The target is the bacterial phosphocarrier protein HPr: MIERELTVTNQLGLHARATARLVQLLSGYGCSATLAAKGREVNAKSIMGVMLLAAGRGTKVLLRVDGEDEQACADAVAALFERGFDENP

The starting binder is a nanobody (VHH) of 120 residues: QVQLVESGGGMVQPGGSLRLSCAASGFISDDDNLSWVRRAPGKGPEWVSTIRESRDIIDYADSVKGRFTISRDNAKNTLYLQMNSLKPEDTALYYCAKVVLRGDDITVYWGQGTQVTVSS

Co-folded model of the target and the binder:
């Protein structure tokens, strides 16, 4: 199990488009994945769960991944956050 | 046009059970992203459960795991939430939702909700 703190850097945060990209990325990995922020924890593979987290720009989220591909998954998700979901900061 | 209608809510005692239904006016497939979301009095929406059978996704919020079961009947275009061992904190307006993803665009179709009240 890997835990990783990530920061939301794109202007609109984990809104619909960013959420779609995250969930689509995670669909390629077998590991379980959760995101926690604002006192809530949600399944990171659930579009509705992630959108309802309402993580705006500047929000720190905790990623937890657990599975045989957890390192590759954590690295891929971290890279997506570093790119700001390919959106304007 | 997609319409979703929830039913099966009501008043129950703590420890009781209810089965919620969500009737869809359109076809639902195993690739559809279907969810239950609840809104307790004075609180924002809280994700409860998601099913998307084509991806082997059935999952639950930690607060309901082991007590709630999401399922669907594609022949009847109906989504279900079986709620067992109900607690007062489960009191909320329960919505079903269908998420449609086309490229980067997300559209969410909501029902009007069905009230669940758990009180002695």
């Amino acid at each position: 199990m890997i835990e990783r703190e990530l920061t939301v850097t794109n202007q609109l945060g984990l809104h619909a488009r960013a959420t779609a990209r995250l969930v689509q990325l995670l669909s390629g990995y077998g590991c379980s994945a959760t995101l926690a922020a604002k006192g809530r924890e949600v399944n990171a593979k659930s579009i509705m769960g992630v959108m309802l987290l309402a993580a705006g720009r500047g929000t720190k989220v905790l990623l937890r991944v657990d599975g045989e591909d957890e390192q590759a998954c954590a690295d891929a998700v971290a890279a997506l956050f570093e790119r700001g979901f390919d959106e304007n900061p | 046009q997609v319409q979703l209608v929830e039913s099966g809510g009501g008043m129950v005692q703590p420890g009781g059970s209810l089965r919620l239904s969500c009737a869809a006016s359109g076809f639902i497939s195993d690739d559809d992203n279907l969810s239950w979301v609840r809104r307790a009095p004075g609180k924002g929406p809280e994700w409860v459960s998601t099913i998307r059978e084509s991806r082997d996704i059935i999952d639950y919020a930690d607060s309901v795991k082991g007590r709630f079961t999401i399922s669907r009947d594609n022949a009847k275009n109906t989504l279900y939430l079986q709620m067992n061992s109900l607690k007062p904190e489960d009191t909320a307006l329960y919505y079903c939702a269908k998420v449609v993803l086309r490229g980067d665009d997300i559209t969410v179709y909501w029902g009007q909700g069905t009230q669940v009240t758990v009180s002695s």

The site on HPr comprises two helical stretches, A16 to S27 and I47 to L52, together with a strand carrying N43 and a loop carrying K45 and S46. Numbering runs sequentially along each chain and follows no antibody scheme.

Target M48 is surrounded by binder S35, V37, W47, V99, V108 and W110, a largely hydrophobic group drawn from CDR1, CDR3 and the framework. In CDR2, binder T50 and D59 hydrogen-bond to target S46 and N43, respectively. CDR3 also reaches the other helical stretch, where binder L101 meets target Q24, binder I106 lies against target A16 and A20, and binder D104 forms a salt bridge with target R21.

All structures and binding effects described here are computed, not measured. Each mutant is compared with the parent sequence, meaning the best design up to that point.

## Mutant 1: N33L

The CDR1 swap N33L is predicted to be damaging. Binder N33 only grazes target I47, and with leucine in its place the complex cannot be modelled reliably. A hydrophobic side chain might seem a natural neighbour for isoleucine, but the result suggests that this spot is better served by a polar group.

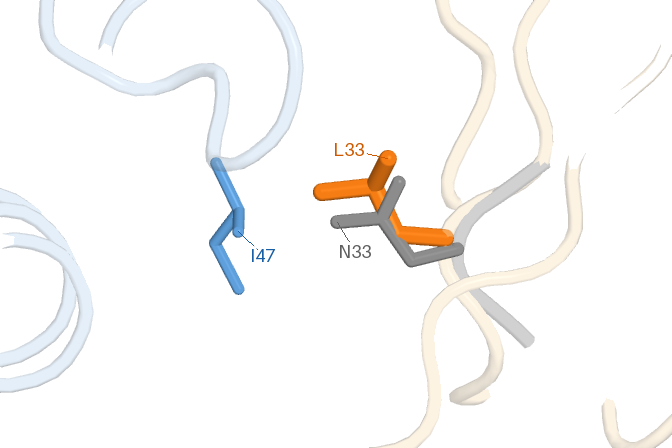
N33L near target I47, with the mutant laid onto the parent's pose, the old side chain in gray, the new one in orange and the target residue in blue. Only one of the repeated predictions is pictured each time, with dashes for its possible hydrogen bonds; the description keeps to bonds found in a majority of the models.

## Mutant 2: L101F

With L101F, in CDR3, predicted binding is weaker. Binder L101 rests against target Q24, whereas the phenylalanine mutant has no dependable placement on HPr. A rigid ring may fit poorly where a smaller, branched side chain meets the helix, although there are no trustworthy new contacts to confirm this.

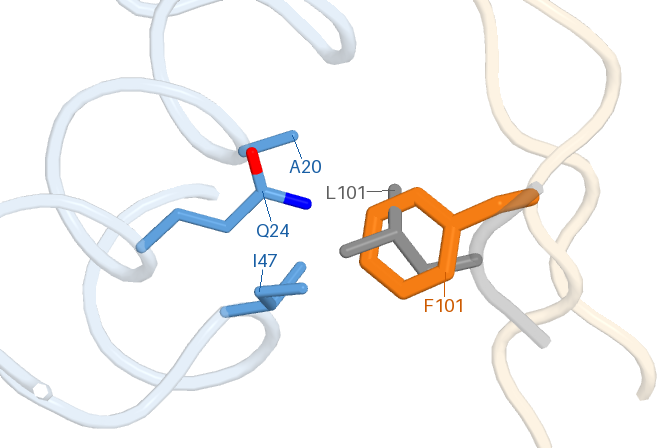
The L101F swap with target A20, Q24 and I47.

## Mutant 3: R55L

R55L, in CDR2, is predicted to be advantageous, and this mutant becomes the parent sequence. Binder R55 makes only marginal contact with target S27, and L55 has no consistent partner on HPr. Nearby, however, binder I57 gains contact with target K45. Removing a long, positively charged side chain may let CDR2 settle closer to that lysine, which would make the benefit indirect.

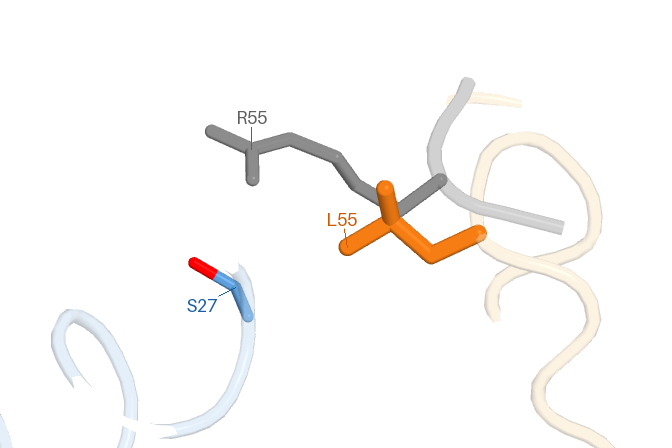
The R55L swap with target S27.

## Mutant 4: G103S

Predicted binding is much weaker after the CDR3 swap G103S. In the parent sequence, the backbone of binder G103 hydrogen-bonds to target Q24; with serine, no convincing bound arrangement emerges. Glycine can adopt backbone angles that are costly for other residues, and the loop may need that freedom to reach the target.

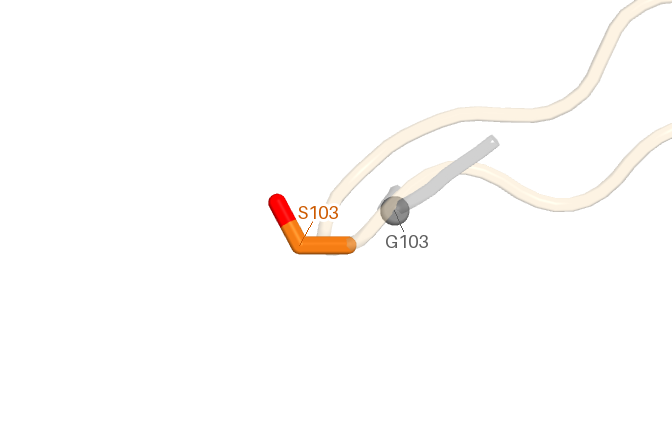
The G103S swap, with no target residue near enough to be drawn.

## Mutant 5: I106L

I106L, also in CDR3, is predicted to be damaging. Binder I106 touches target A16, T19, A20, I47 and M51. Leucine keeps A16, I47 and M51 but gives up T19 and A20, and binder V99 loses contact with target M48. The two side chains are isomers, so the cost probably comes from shape: moving the branch point changes the fit against this mostly nonpolar patch.

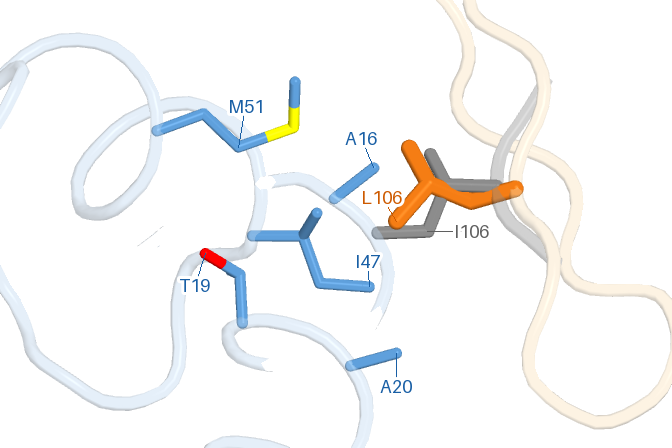
The I106L swap with target A16, T19, A20, I47 and M51.

## Mutant 6: L101Y

The CDR3 swap L101Y is predicted to be severely damaging. In the current parent sequence, binder L101 nestles against target A20, Q24 and I47, while the tyrosine mutant cannot be placed with confidence. Together with L101F, this suggests that the space between the helices suits an aliphatic side chain better than an aromatic ring.

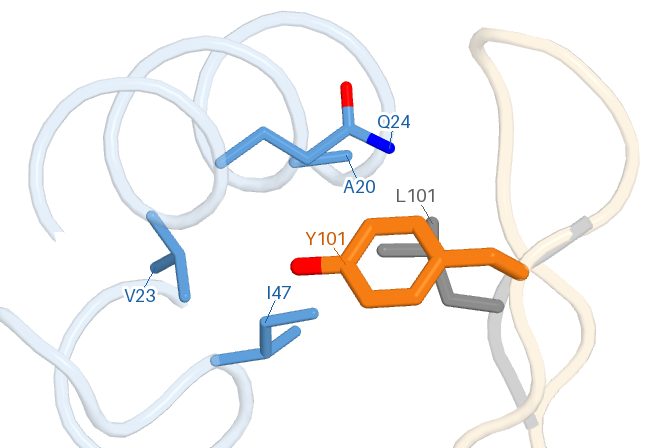
The L101Y swap with target A20, V23, Q24 and I47.

## Mutant 7: E53W

E53W, in CDR2, makes predicted binding far weaker. Binder E53 has no lasting contact with HPr, and the tryptophan mutant yields no reliable complex, so the contacts do not explain the loss. Added bulk or lost charge might disturb the loop. A residue without a target partner is not necessarily free to change.

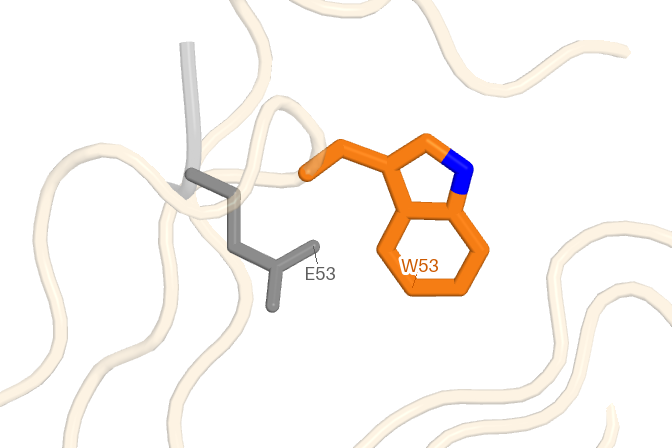
The E53W swap, with the mutant laid onto the parent's pose and no target residue near enough to be drawn.

## Mutant 8: T50S

Predicted binding weakens with T50S in CDR2. Binder T50 both hydrogen-bonds to target S46 and fits closely against it. Serine preserves the hydrogen bond but loses the packing. Since the residues differ by a methyl group, that group probably contributes by filling space beside the polar contact.

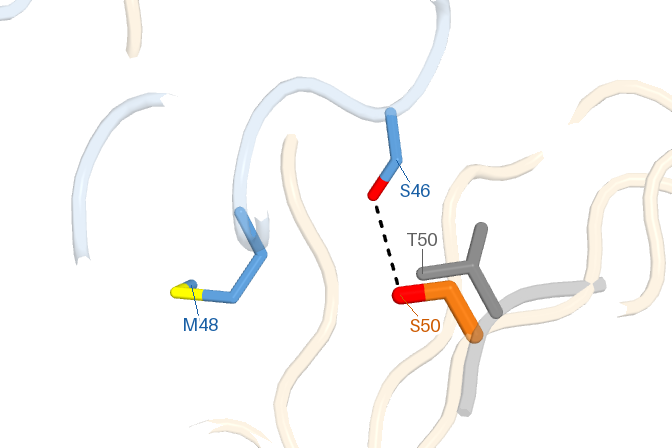
The T50S swap with target S46 and M48.

## Mutant 9: N33E

With N33E, in CDR1, predicted binding is stronger, and the swap joins R55L in the parent sequence. Where asparagine merely brushes target I47, binder E33 lies against target S46 and I47, hydrogen-bonds to S46, and also bonds to the backbone of target I47 and M48.

These last residues begin a helix, where backbone NH groups typically lack partners within the helix and a negative charge is favorable. Glutamate probably has both the reach and the charge to cap this helix end.

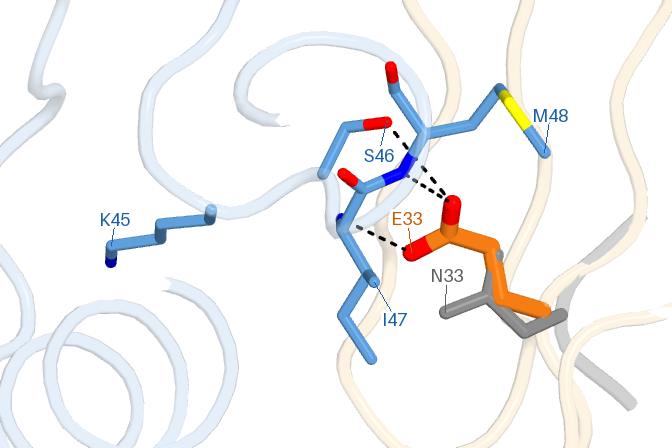
The N33E swap with target K45, S46, I47 and M48.

## Mutant 10: V108W

V108W, in CDR3, is predicted to be damaging. Both valine and tryptophan touch target M48, but the surrounding interface shifts. Binder I57 gains target N43 and S46, and binder L101 gains target V23. Meanwhile, binder S35 and V37 lose target M48, and V37 also loses target L52. The large ring seems to pry apart the cluster around the methionine, at a cost that the new contacts do not repay.

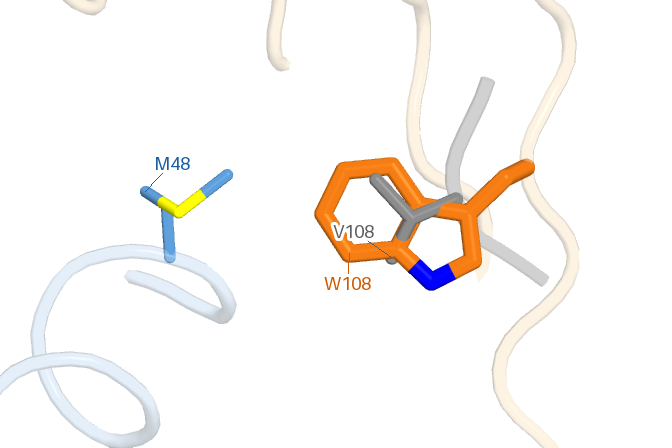
The V108W swap with target M48.

## Mutant 11: D104Y

The CDR3 swap D104Y is predicted to be tolerated, with no clear gain, so the parent sequence stays as it is. Binder D104 contacts target R17 and R21 and forms a salt bridge with the latter. Tyrosine instead lies along target A20, R21 and Q24. Its broader surface may compensate for the missing charge pair.

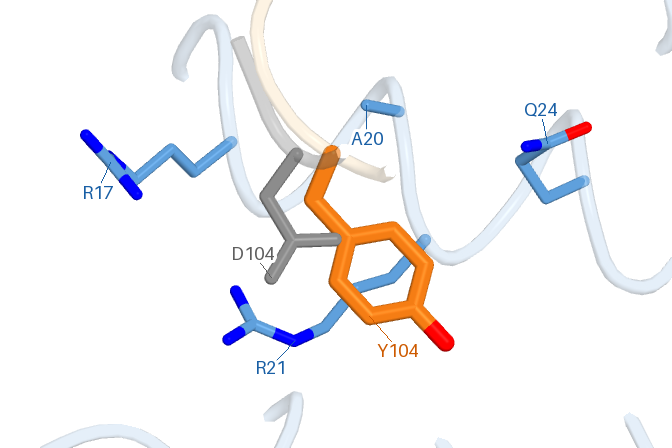
The D104Y swap with target R17, A20, R21 and Q24.

## Mutant 12: D104G

Predicted binding is essentially unchanged by D104G, which is not carried forward. The salt bridge to target R21 disappears, glycine only skims target R17, A20 and Q24, and binder G103 loses its backbone hydrogen bond to target Q24.

Neither interaction therefore appears essential, and the tyrosine in D104Y may have little to compensate for. This result also suggests that the harm from G103S has more to do with loop shape than with the hydrogen bond alone.

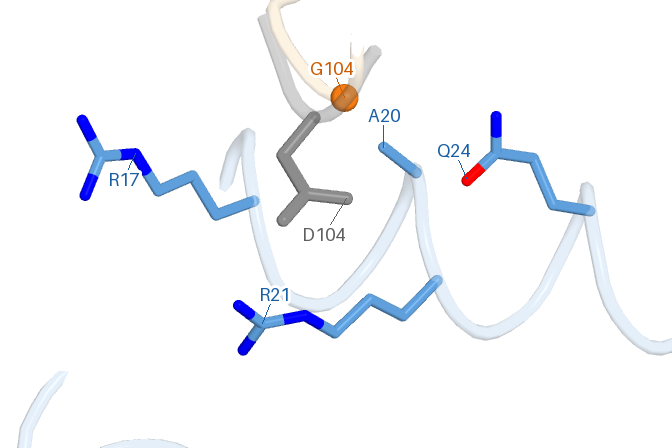
The D104G swap with target R17, A20, R21 and Q24.

## Mutant 13: E33L

E33L, in CDR1, is predicted to be highly damaging. A leucine side chain cannot reproduce the hydrogen bonds from binder E33 to target S46 and the backbone of target I47 and M48, and the mutant's position on HPr is uncertain. Leucine now ranks below both asparagine and glutamate here, consistent with a helix end that prefers a hydrogen-bond acceptor.

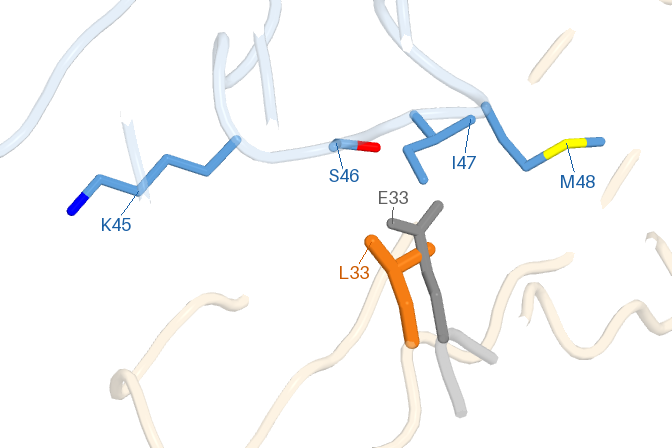
The E33L swap with target K45, S46, I47 and M48.

## Mutant 14: I57L

The CDR2 swap I57L is predicted to be advantageous, making the parent sequence N33E+R55L+I57L. Binder residue 57 sits against target K45 both before and after, so the contacts do not reveal the reason. Lysine has a hydrocarbon stem beneath its charged tip, and leucine's shape may simply suit it a little differently and more comfortably.

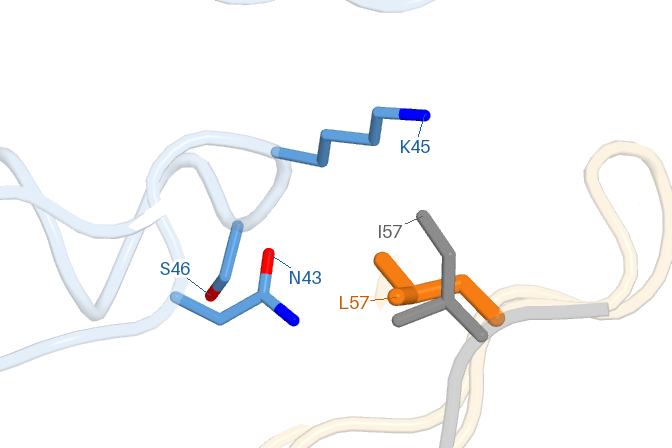
The I57L swap with target N43, K45 and S46.

## Mutant 15: L55I

L55I, in CDR2, leaves predicted binding about the same, and leucine is retained. In this parent sequence, binder L55 rests on target S27. Isoleucine makes only glancing contact with target S27 and K45, while binder L57 picks up target S46. These small changes may offset one another.

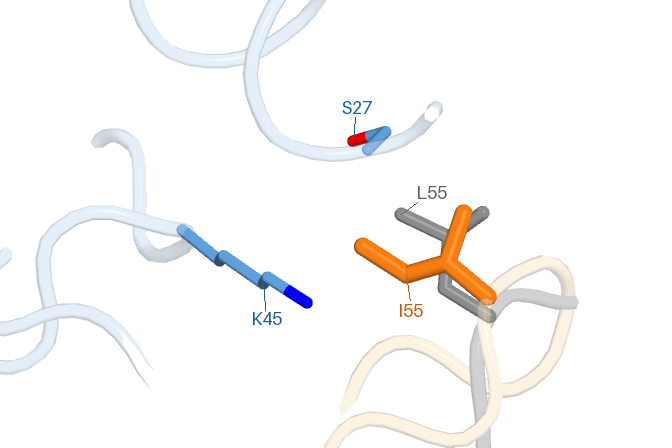
The L55I swap with target S27 and K45.

## Mutant 16: I106L

Made in the current parent sequence, I106L is predicted to be tolerated, though it brings no gain and is not kept. Binder I106 here contacts target A16, A20 and I47, whereas leucine contacts target A16 and M51.

The same swap is predicted to be damaging in mutant 5, whose parent lacks N33E+I57L. Better anchoring elsewhere may make CDR3 packing less critical, but neither of those swaps can be singled out as the cause. The effect of a swap depends on its background.

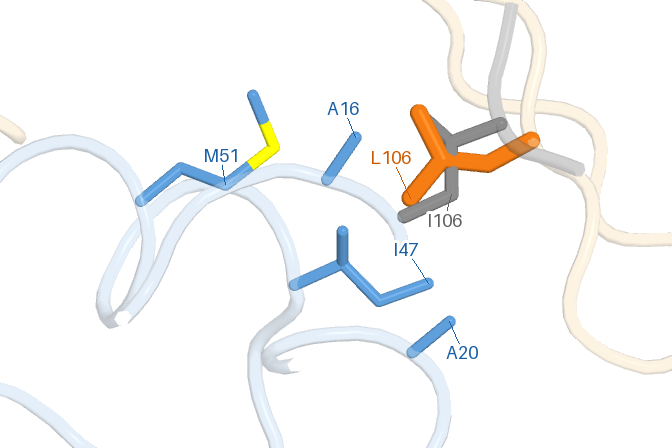
The I106L swap with target A16, A20, I47 and M51.

## Mutant 17: L57Q

With L57Q, in CDR2, predicted binding is much weaker. Like leucine, binder Q57 lies against target K45, and it even adds a hydrogen bond to that residue's backbone. A polar amide must shed water to enter an interface, and the new bond may not cover that cost or replace leucine's hydrophobic contribution.

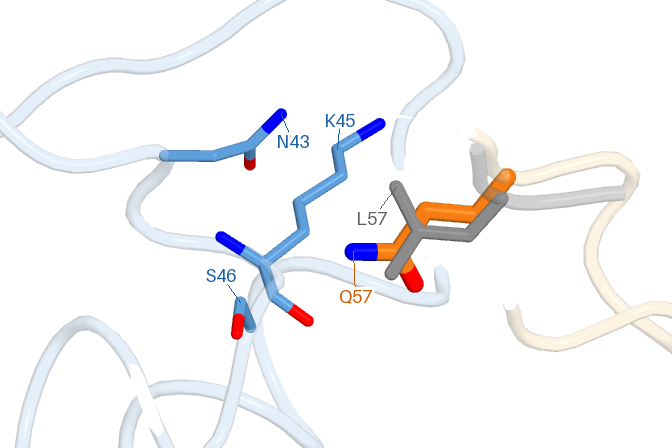
The L57Q swap with target N43, K45 and S46.

## The resulting design

The best design overall is N33E+R55L+I57L. Its predicted binding is much stronger than that of the starting nanobody, and its interface is modelled with confidence.

Its sequence is: QVQLVESGGGMVQPGGSLRLSCAASGFISDDDELSWVRRAPGKGPEWVSTIRESLDLIDYADSVKGRFTISRDNAKNTLYLQMNSLKPEDTALYYCAKVVLRGDDITVYWGQGTQVTVSS

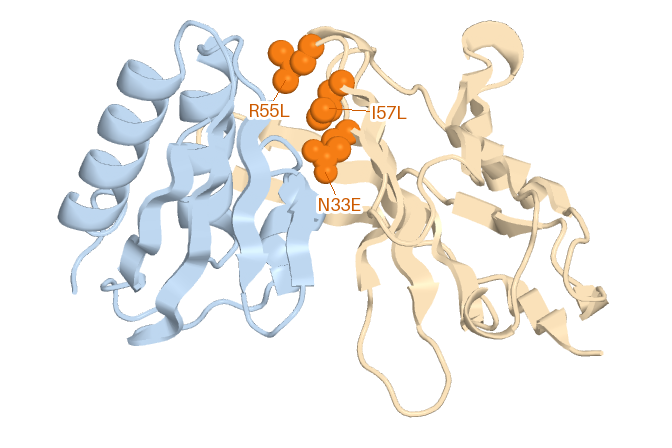
The whole final complex, with HPr in pale blue, the nanobody in pale orange and the side chains that differ from the start (E33, L55 and L57) as orange spheres.

## What HPr wants from a binder

The predictions favor a close hydrophobic fit around target M48 and L52, supplied by binder V37, P45, W47, V108 and W110 with help from S35. Beside it, they favor well-placed polar groups: glutamate at binder position 33 for target S46 and the backbone of I47 and M48, and threonine at binder position 50 for target S46. Binder D59 pairs with target N43 and binder D105 with target R17, while binder D62 sits near the like-charged target E41, but no mutant tests these positions.

Elsewhere in the binder, medium-sized aliphatic side chains fare best. Position 57 prefers leucine against target K45, and position 55 accepts leucine or isoleucine. Facing the target helices, leucine suits position 101, and isoleucine is the safer choice at 106. Glycine is favored at 103, whereas position 104 accepts aspartate, tyrosine or glycine about equally.

On the binder, the predictions argue against aromatic rings at 101, tryptophan at 53 or 108, leucine at 33, arginine at 55, glutamine at 57, and serine at 50 or 103.